# Replacements in a minibinder against a Streptomyces WXG100 protein

The target is a WXG100 family type VII secretion target from Streptomyces.

Target sequence: MAGDGMKGADTSQLRTLSKTFGHQHTNLHELITALNNATKTSPSYWKGPRADRFRDDWEELRPTLSKFVDSLERARKETNSAAEANDQING

Starting binder: SEILRRIRSNFSGEADELIDPLMRLLRTASEAGNPDLVIILAAIIVKVSGDNEEDLRNVAEAIKNLGDEEIRRALKLAIQIKKASS

Modelled complex:
């Protein structure tokens, strides 16, 4: 890692970003769970071809959205590891 | 730096695949008058879009013509809470 004058700012930014990715991961995971539960409950009060299409479209979208959630956790780990590497050099 | 640029590039590509399908689900739930689904979907779209002002405007526009003022108010509040907690 290059200049000493930037090492503290980079580490702090990486830690802040890592925490942000972690919060976004947790929040999005909870929202997806809530949507899945609400969608699974919806046949009790929402019927018909439009309702069936909504539920099918959600099931089709779920894997792609799960990939996005996984990417948030990966970003958390990568930024955390980068911050830890900076600390070892500085510390 | 390369790490931040790579991460940003990955999210941009993945978000592009998600916004249109999520918006279609949001519109379907809105037309059905299902406020629980609308609120959750709007929150998900805001999370996927990140800090993108255009995506926030698109969500607001998609719900603008709902027949239910309560749904519009609840989504506006949810977006404000998300922004404040980031």

All structures and binding outcomes here are computed predictions, with no experiment behind them.

## N10R+N34Q+L37I

Binder N10 has no steady contact, loop residue N34 hydrogen-bonds to target Y45, and L37 in helix 2 packs against target A38, W46 and F54. Once these replacements are introduced, the binder is predicted to bind more tightly than the starting design. R10 forms a salt bridge with target E78, despite the like-charged R74 nearby. Q34 rests on target W46, and I37 keeps W46 and F54. The salt bridge may help, though its share is not isolated. This mutant becomes the running best.

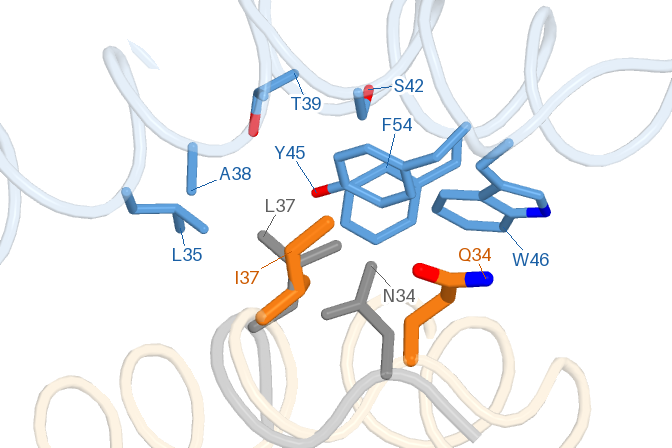
L37I and N34Q near target Y45, W46 and F54, with old side chains gray, new ones orange and target residues blue. These views use one predicted model apiece and draw its polar contacts as dashes; only those that persist from model to model count as bonds in the text.

## F11A+E17D+I40K+L41P

In binder helix 1, F11 contacts target F21, F68, S71, L72 and A75, and E17 grazes T64. In helix 2, I40 covers target L31, A34 and L35, and L41 meets L35 and F54. One would expect this mutant to bind far more weakly than the running best. A11 scarcely reaches target F21 and F68, K40 keeps only A34, and P41 only L35. Lost hydrophobic packing and a proline within a helix are likely causes.

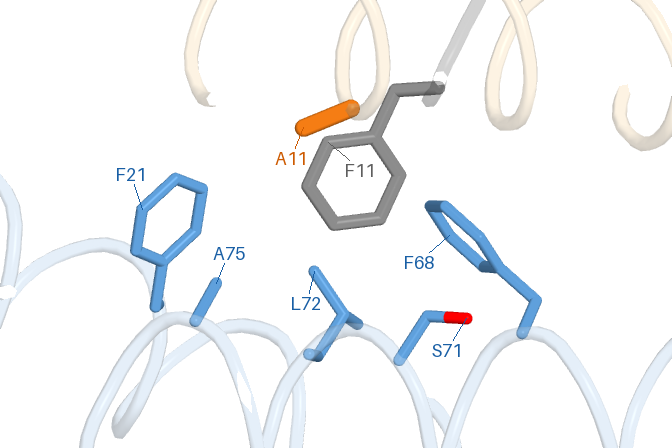
F11A beside target F21, F68 and L72.

## I3Y+L4R+A15S+A32R

Along binder helix 1, I3 touches target E78, L4 meets L17, A15 brushes F68 and A32 rests on W46. Bearing these replacements, the binder is modelled to bind much less strongly. None of the new side chains makes steady contact, and the pose shifts. Swapping nonpolar residues for more polar ones at both ends of the helix may loosen its seating.

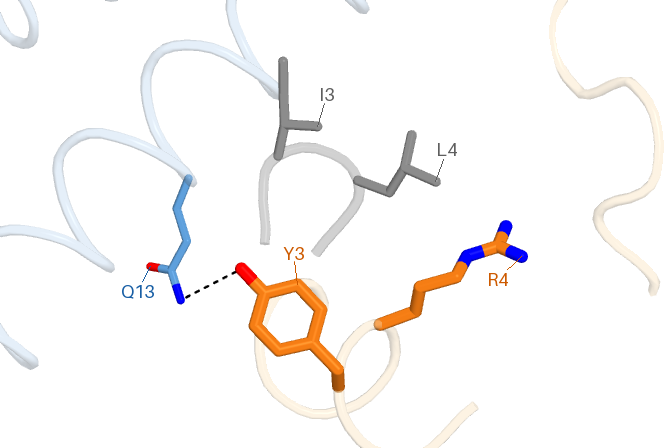
I3Y and L4R with target Q13, the old binder laid onto the new pose.

## L25I+I40Y+V48P+I81M

Binder L25 lies against target F54, D57 and W58, I40 against L31, A34 and L35, and V48 against F68. I81, in helix 4, touches target N27 and L31. This mutant's predicted affinity comes out far behind that of the running best. No reliable pose emerges, so the new contacts are unknown. Proline may distort helix 2, but any of the replacements could contribute.

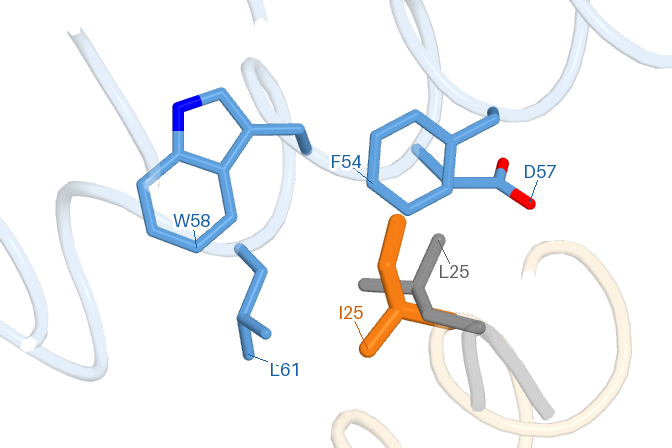
L25I with target F54, D57 and W58.

## R10L+L25P

Binder R10 pairs with target E78, and L25 packs against target F54, D57 and W58. With this pair introduced, the binder becomes weaker in the prediction. L10 trades its salt bridge for packing on target R74 and A75, and P25 loses W58. Binder R6 and R24 gain salt bridges to target E78 and D57, but these apparently cannot offset the losses, which include packing by binder L4, L18 and L41.

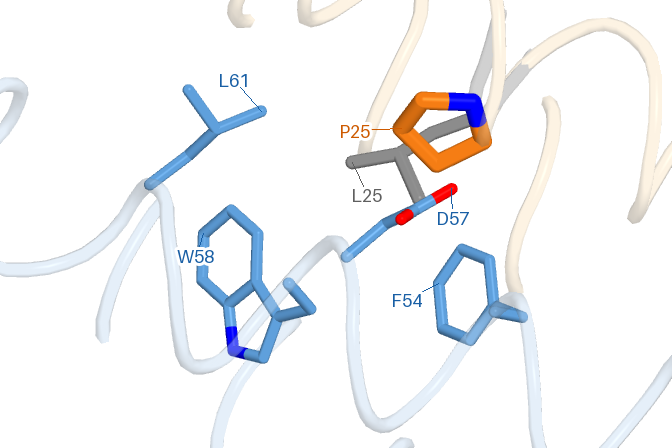
L25P with target F54, D57 and W58.

## S1I+A29K+I37V+I44M

Binder S1 makes no lasting contact, A29 skims target W46 and F54, and I37 packs against both. I44 sits among target L28, L31, I32, L35 and L65. One would expect much weaker binding than with the running best. The model cannot place this mutant with confidence. A charge beside the aromatic rings, or altered shapes in the hydrophobic contacts, could be responsible.

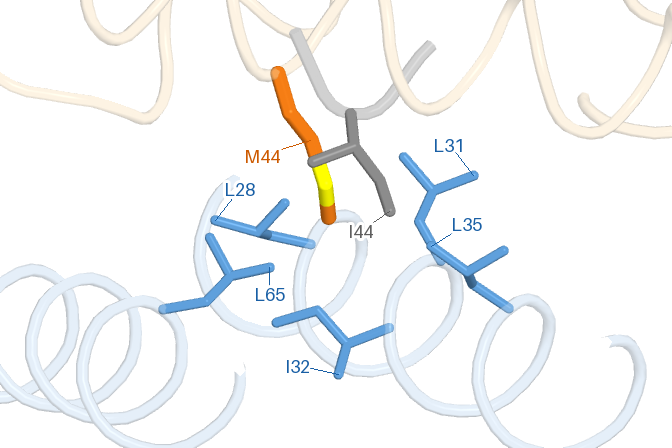
I44M near target L28, L31, L35 and L65, with the mutant laid onto the earlier design's pose.

## R10E+L18D+L25V

Binder R10 bridges to target E78, L18 lies across target L61, T64, L65 and F68, and L25 meets F54, D57 and W58. Carrying these replacements, the binder is predicted to bind far less strongly. Its pose is uncertain. Aspartate at 18 is a plausible culprit, since burying a charge against leucines and phenylalanine is costly, and valine at 25 offers less reach.

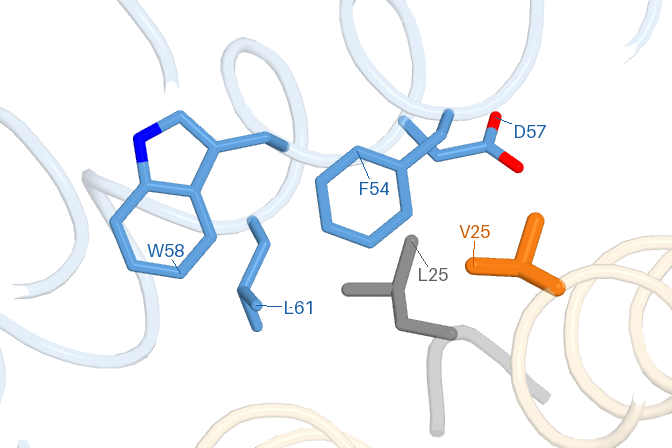
L25V with target F54, D57 and W58.

## R10N+A15L+L25I+V48Y

Binder R10 pairs with target E78, A15 lightly touches target F68, V48 packs against that ring, and L25 contacts F54, D57 and W58. Set against the running best, the computed affinity comes out far behind. N10 lacks the salt bridge and I25 misses target W58. L15 and Y48 both press on target F68, and Y48 also reaches L28 and hydrogen-bonds to Q24. Their bulk may displace neighbours, as binder L18, A43 and I44 all lose packing.

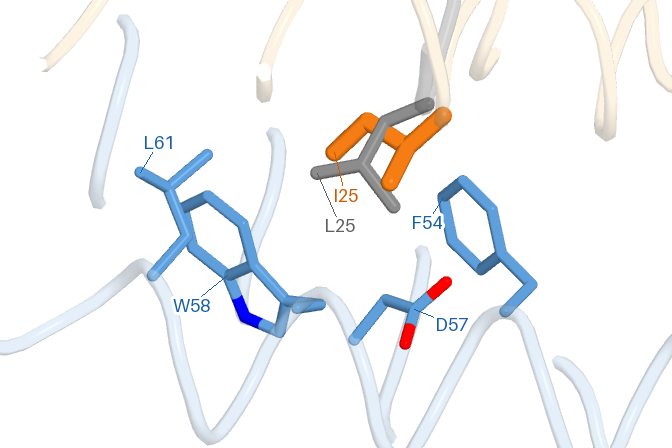
L25I with target F54, W58 and L61.

## A15M+P21M

In binder helix 1, A15 grazes target F68 and P21 rests on target L61. Once both methionines are introduced, the binder is predicted to be weaker. M15 packs against target F68 and M21 keeps L61, but binder E14 loses F68 and its hydrogen bond to S71, and binder L18 loses T64. The longer side chains may nudge the helix away from its existing partners.

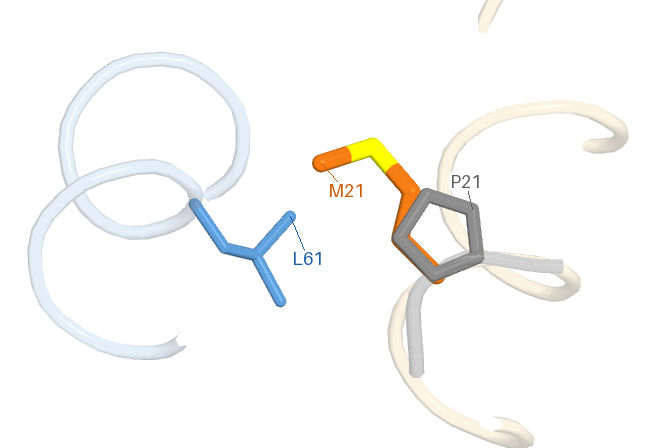
P21M beside target L61.

## I37P+N52A+I81M+S85V

Binder I37 contacts target W46 and F54, while N52 has no steady partner. In helix 4, I81 meets target N27 and L31, and S85 brushes H23 and N27. One would expect this mutant to bind far more weakly than the running best. P37 loses target W46 and M81 loses N27, although V85 packs on N27 and gains a backbone hydrogen bond to H23. Proline probably fills the aromatic site poorly.

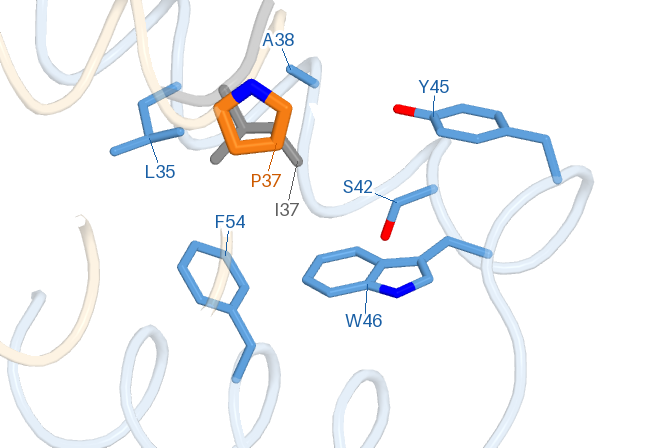
I37P near target W46 and F54.

## I3V+F11Y+E17T+A29F

Binder I3 touches target E78, and F11 contacts target F21, F68, S71, L72 and A75. Binder E17 only skims target T64, as A29 does W46 and F54. Bearing these replacements, the binder is computed to bind much less strongly. Y11 loses target S71 and A75, V3 moves to A82, and F29 packs on W46 and F54, while binder L4, L18 and T28 lose contacts. The hydroxyl at 11 may suit its nonpolar site poorly, or F29 may crowd the interface.

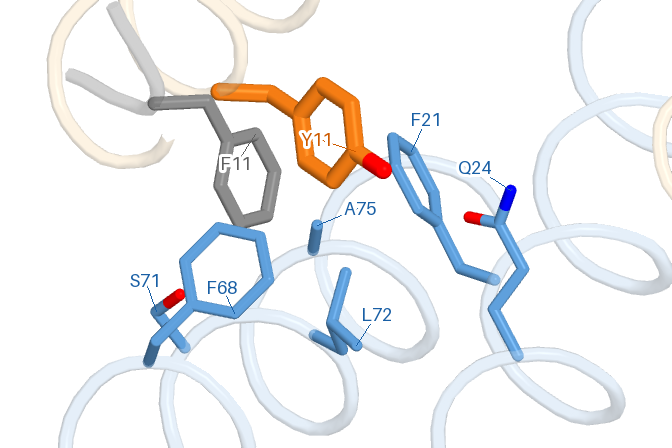
F11Y among target F21, F68 and L72.

## I40L+A43V+I81V

Binder I40, A43 and I81 all touch target L31, with I40 also meeting A34 and L35, and I81 meeting N27. The predicted affinity comes out about even with the running best. L40 keeps target A34 and L35, V43 keeps L31, and V81 loses contact, while binder I37 gains L35. This patch seems to tolerate modest aliphatic exchanges. The running best is unchanged.

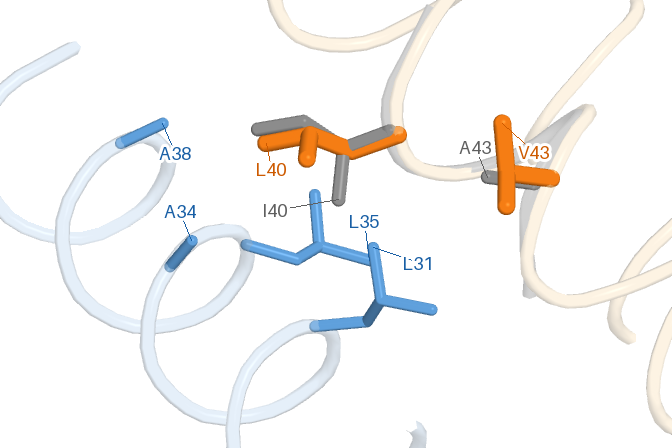
I40L and A43V beside target L31, A34 and L35.

## L22W+A43L

Binder L22 packs against target L61, and A43 against target L31. Once these replacements are introduced, the binder becomes far weaker in the model. W22 reaches target W58 and L65 as well as L61, and L43 still meets L31. These contacts do not explain the decline, though the larger side chains may strain the fit.

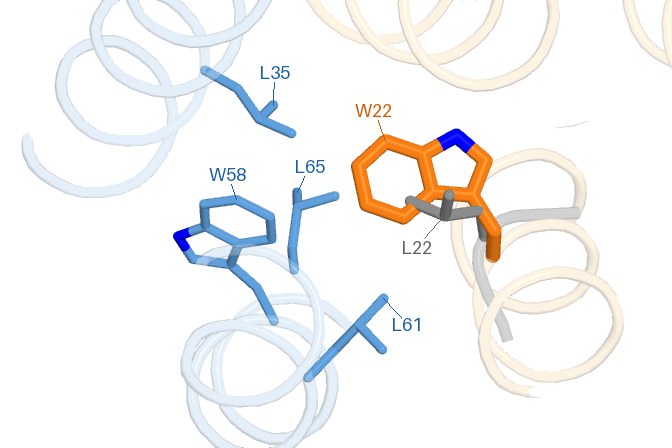
L22W among target W58, L61 and L65.

## R10P+L18F+L25F

Binder R10 pairs with target E78, L18 covers target L61, T64, L65 and F68, and L25 meets F54, D57 and W58. One would expect this mutant to bind much more weakly than the running best. No dependable pose is found. Proline could disrupt helix 1, and the rigid rings may not fit where leucines do.

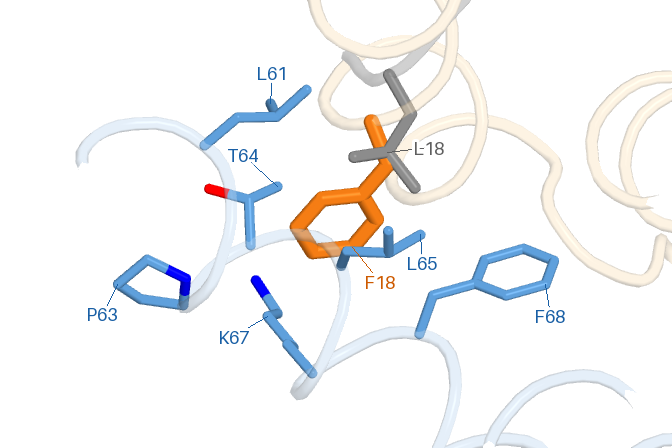
L18F near target L61, L65 and F68, with the mutant laid onto the earlier design's pose.

## K47I+A84Q

K47 in binder helix 2 hydrogen-bonds to target Q24, and A84 in helix 4 has no steady contact. Bearing this pair, the binder is predicted to bind more strongly. I47 packs against target Q24, N27 and L28. Q84 touches target H23, hydrogen-bonds to N27 and makes a backbone hydrogen bond with T20. Nonpolar packing near the leucine and an amide at the polar edge could both help. This mutant becomes the running best.

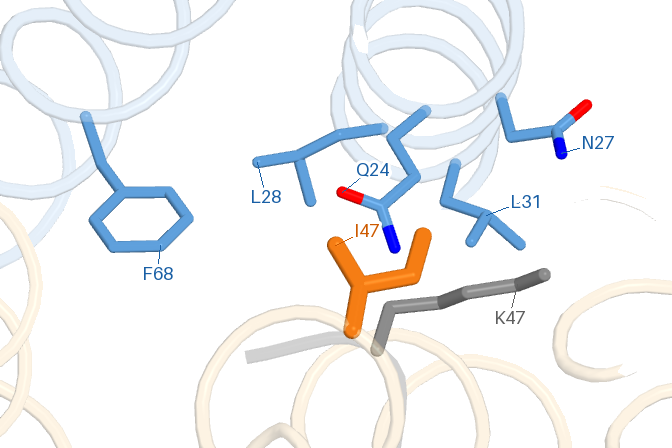
K47I beside target Q24, N27 and L28.

## F11L+G50Q+N52D+I71Y

Binder F11 contacts target F21, F68, S71, L72 and A75, whereas binder G50, N52 and I71 have no steady partners. The computed affinity of this mutant comes out ahead of the running best. L11 keeps all those contacts except target A75. Q50 reaches from its loop to hydrogen-bond with target Q24 and pack against F68, while D52 and Y71 make no lasting contact. Q50 plausibly contributes, and position 11 evidently does not require a ring. All these replacements are carried forward.

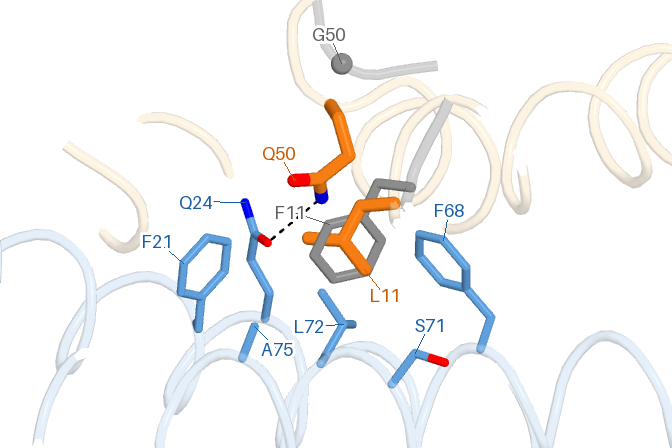
F11L and G50Q near target F21, Q24, F68 and L72.

## R10E+A32E

Binder R10 packs against target R74 and pairs with E78, while binder A32 rests on target W46. With both glutamates introduced, the binder is predicted to be neither appreciably tighter nor weaker. E10 loses the salt bridge and only grazes target R74. E32 hydrogen-bonds to target W46 and forms a salt bridge with R50. Binder E31 also pairs with target R50, and binder R6 with E78, while some packing is lost elsewhere. Gains and losses may cancel, and the running best stands.

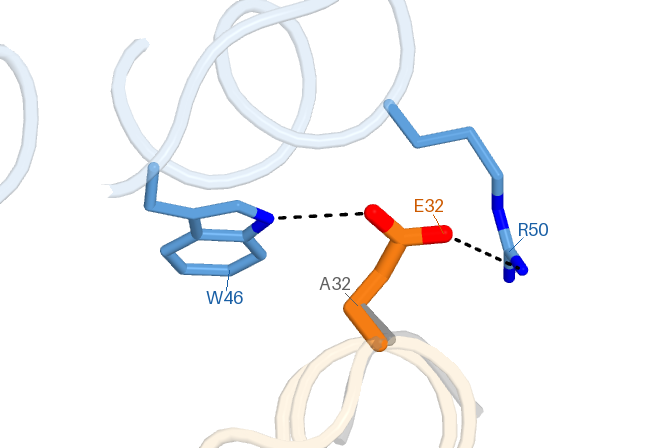
A32E beside target W46 and R50.

## Final design

The best design overall carries N10R+F11L+N34Q+L37I+K47I+G50Q+N52D+I71Y+A84Q. It is predicted to bind far better than the starting design, with a confidently modelled interface.

Final binder: SEILRRIRSRLSGEADELIDPLMRLLRTASEAGQPDIVIILAAIIVIVSQDDEEDLRNVAEAIKNLGDEEYRRALKLAIQIKKQSS

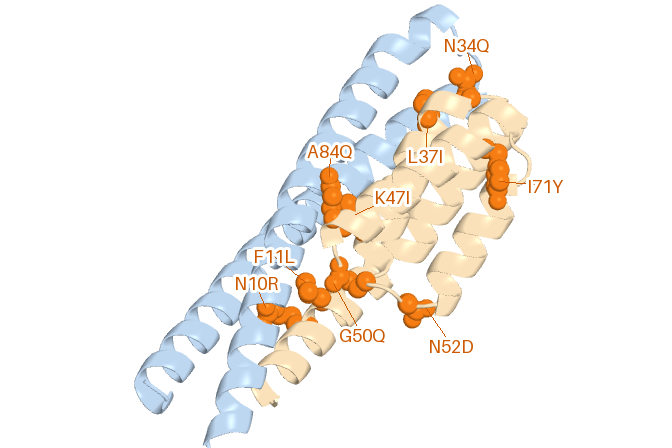
The whole final complex, with the target pale blue, the binder pale orange and side chains that differ from the start as orange spheres.

## What the predictions favor

The predictions favor a mostly aliphatic binder face on helices 1 and 2. In helix 1, I7 and L11 cover target F21, L18 and L22 meet target L61, and L25 lies against target F54 and W58. In helix 2, I37, I40, L41 and I44 span the target from W46 and F54 to L28, L31 and L35. Binder I47 extends this packing, and V48 meets target F68.

At the margins, polar side chains with a partner are favored: binder E14 with target S71, Q50 with Q24, Q84 with N27, and R10 with E78. The R10 salt bridge appears dispensable when other charged pairs form.

The predictions disfavor new prolines in the contact helices, charges at binder 4, 18 or 40, alanine or tyrosine at 11, and bulkier residues at 15, 22 or 48. Every mutant that replaces binder L25 also fares worse. Since replacements always come in groups, these preferences remain inferences, and added contacts alone do not ensure tighter predicted binding.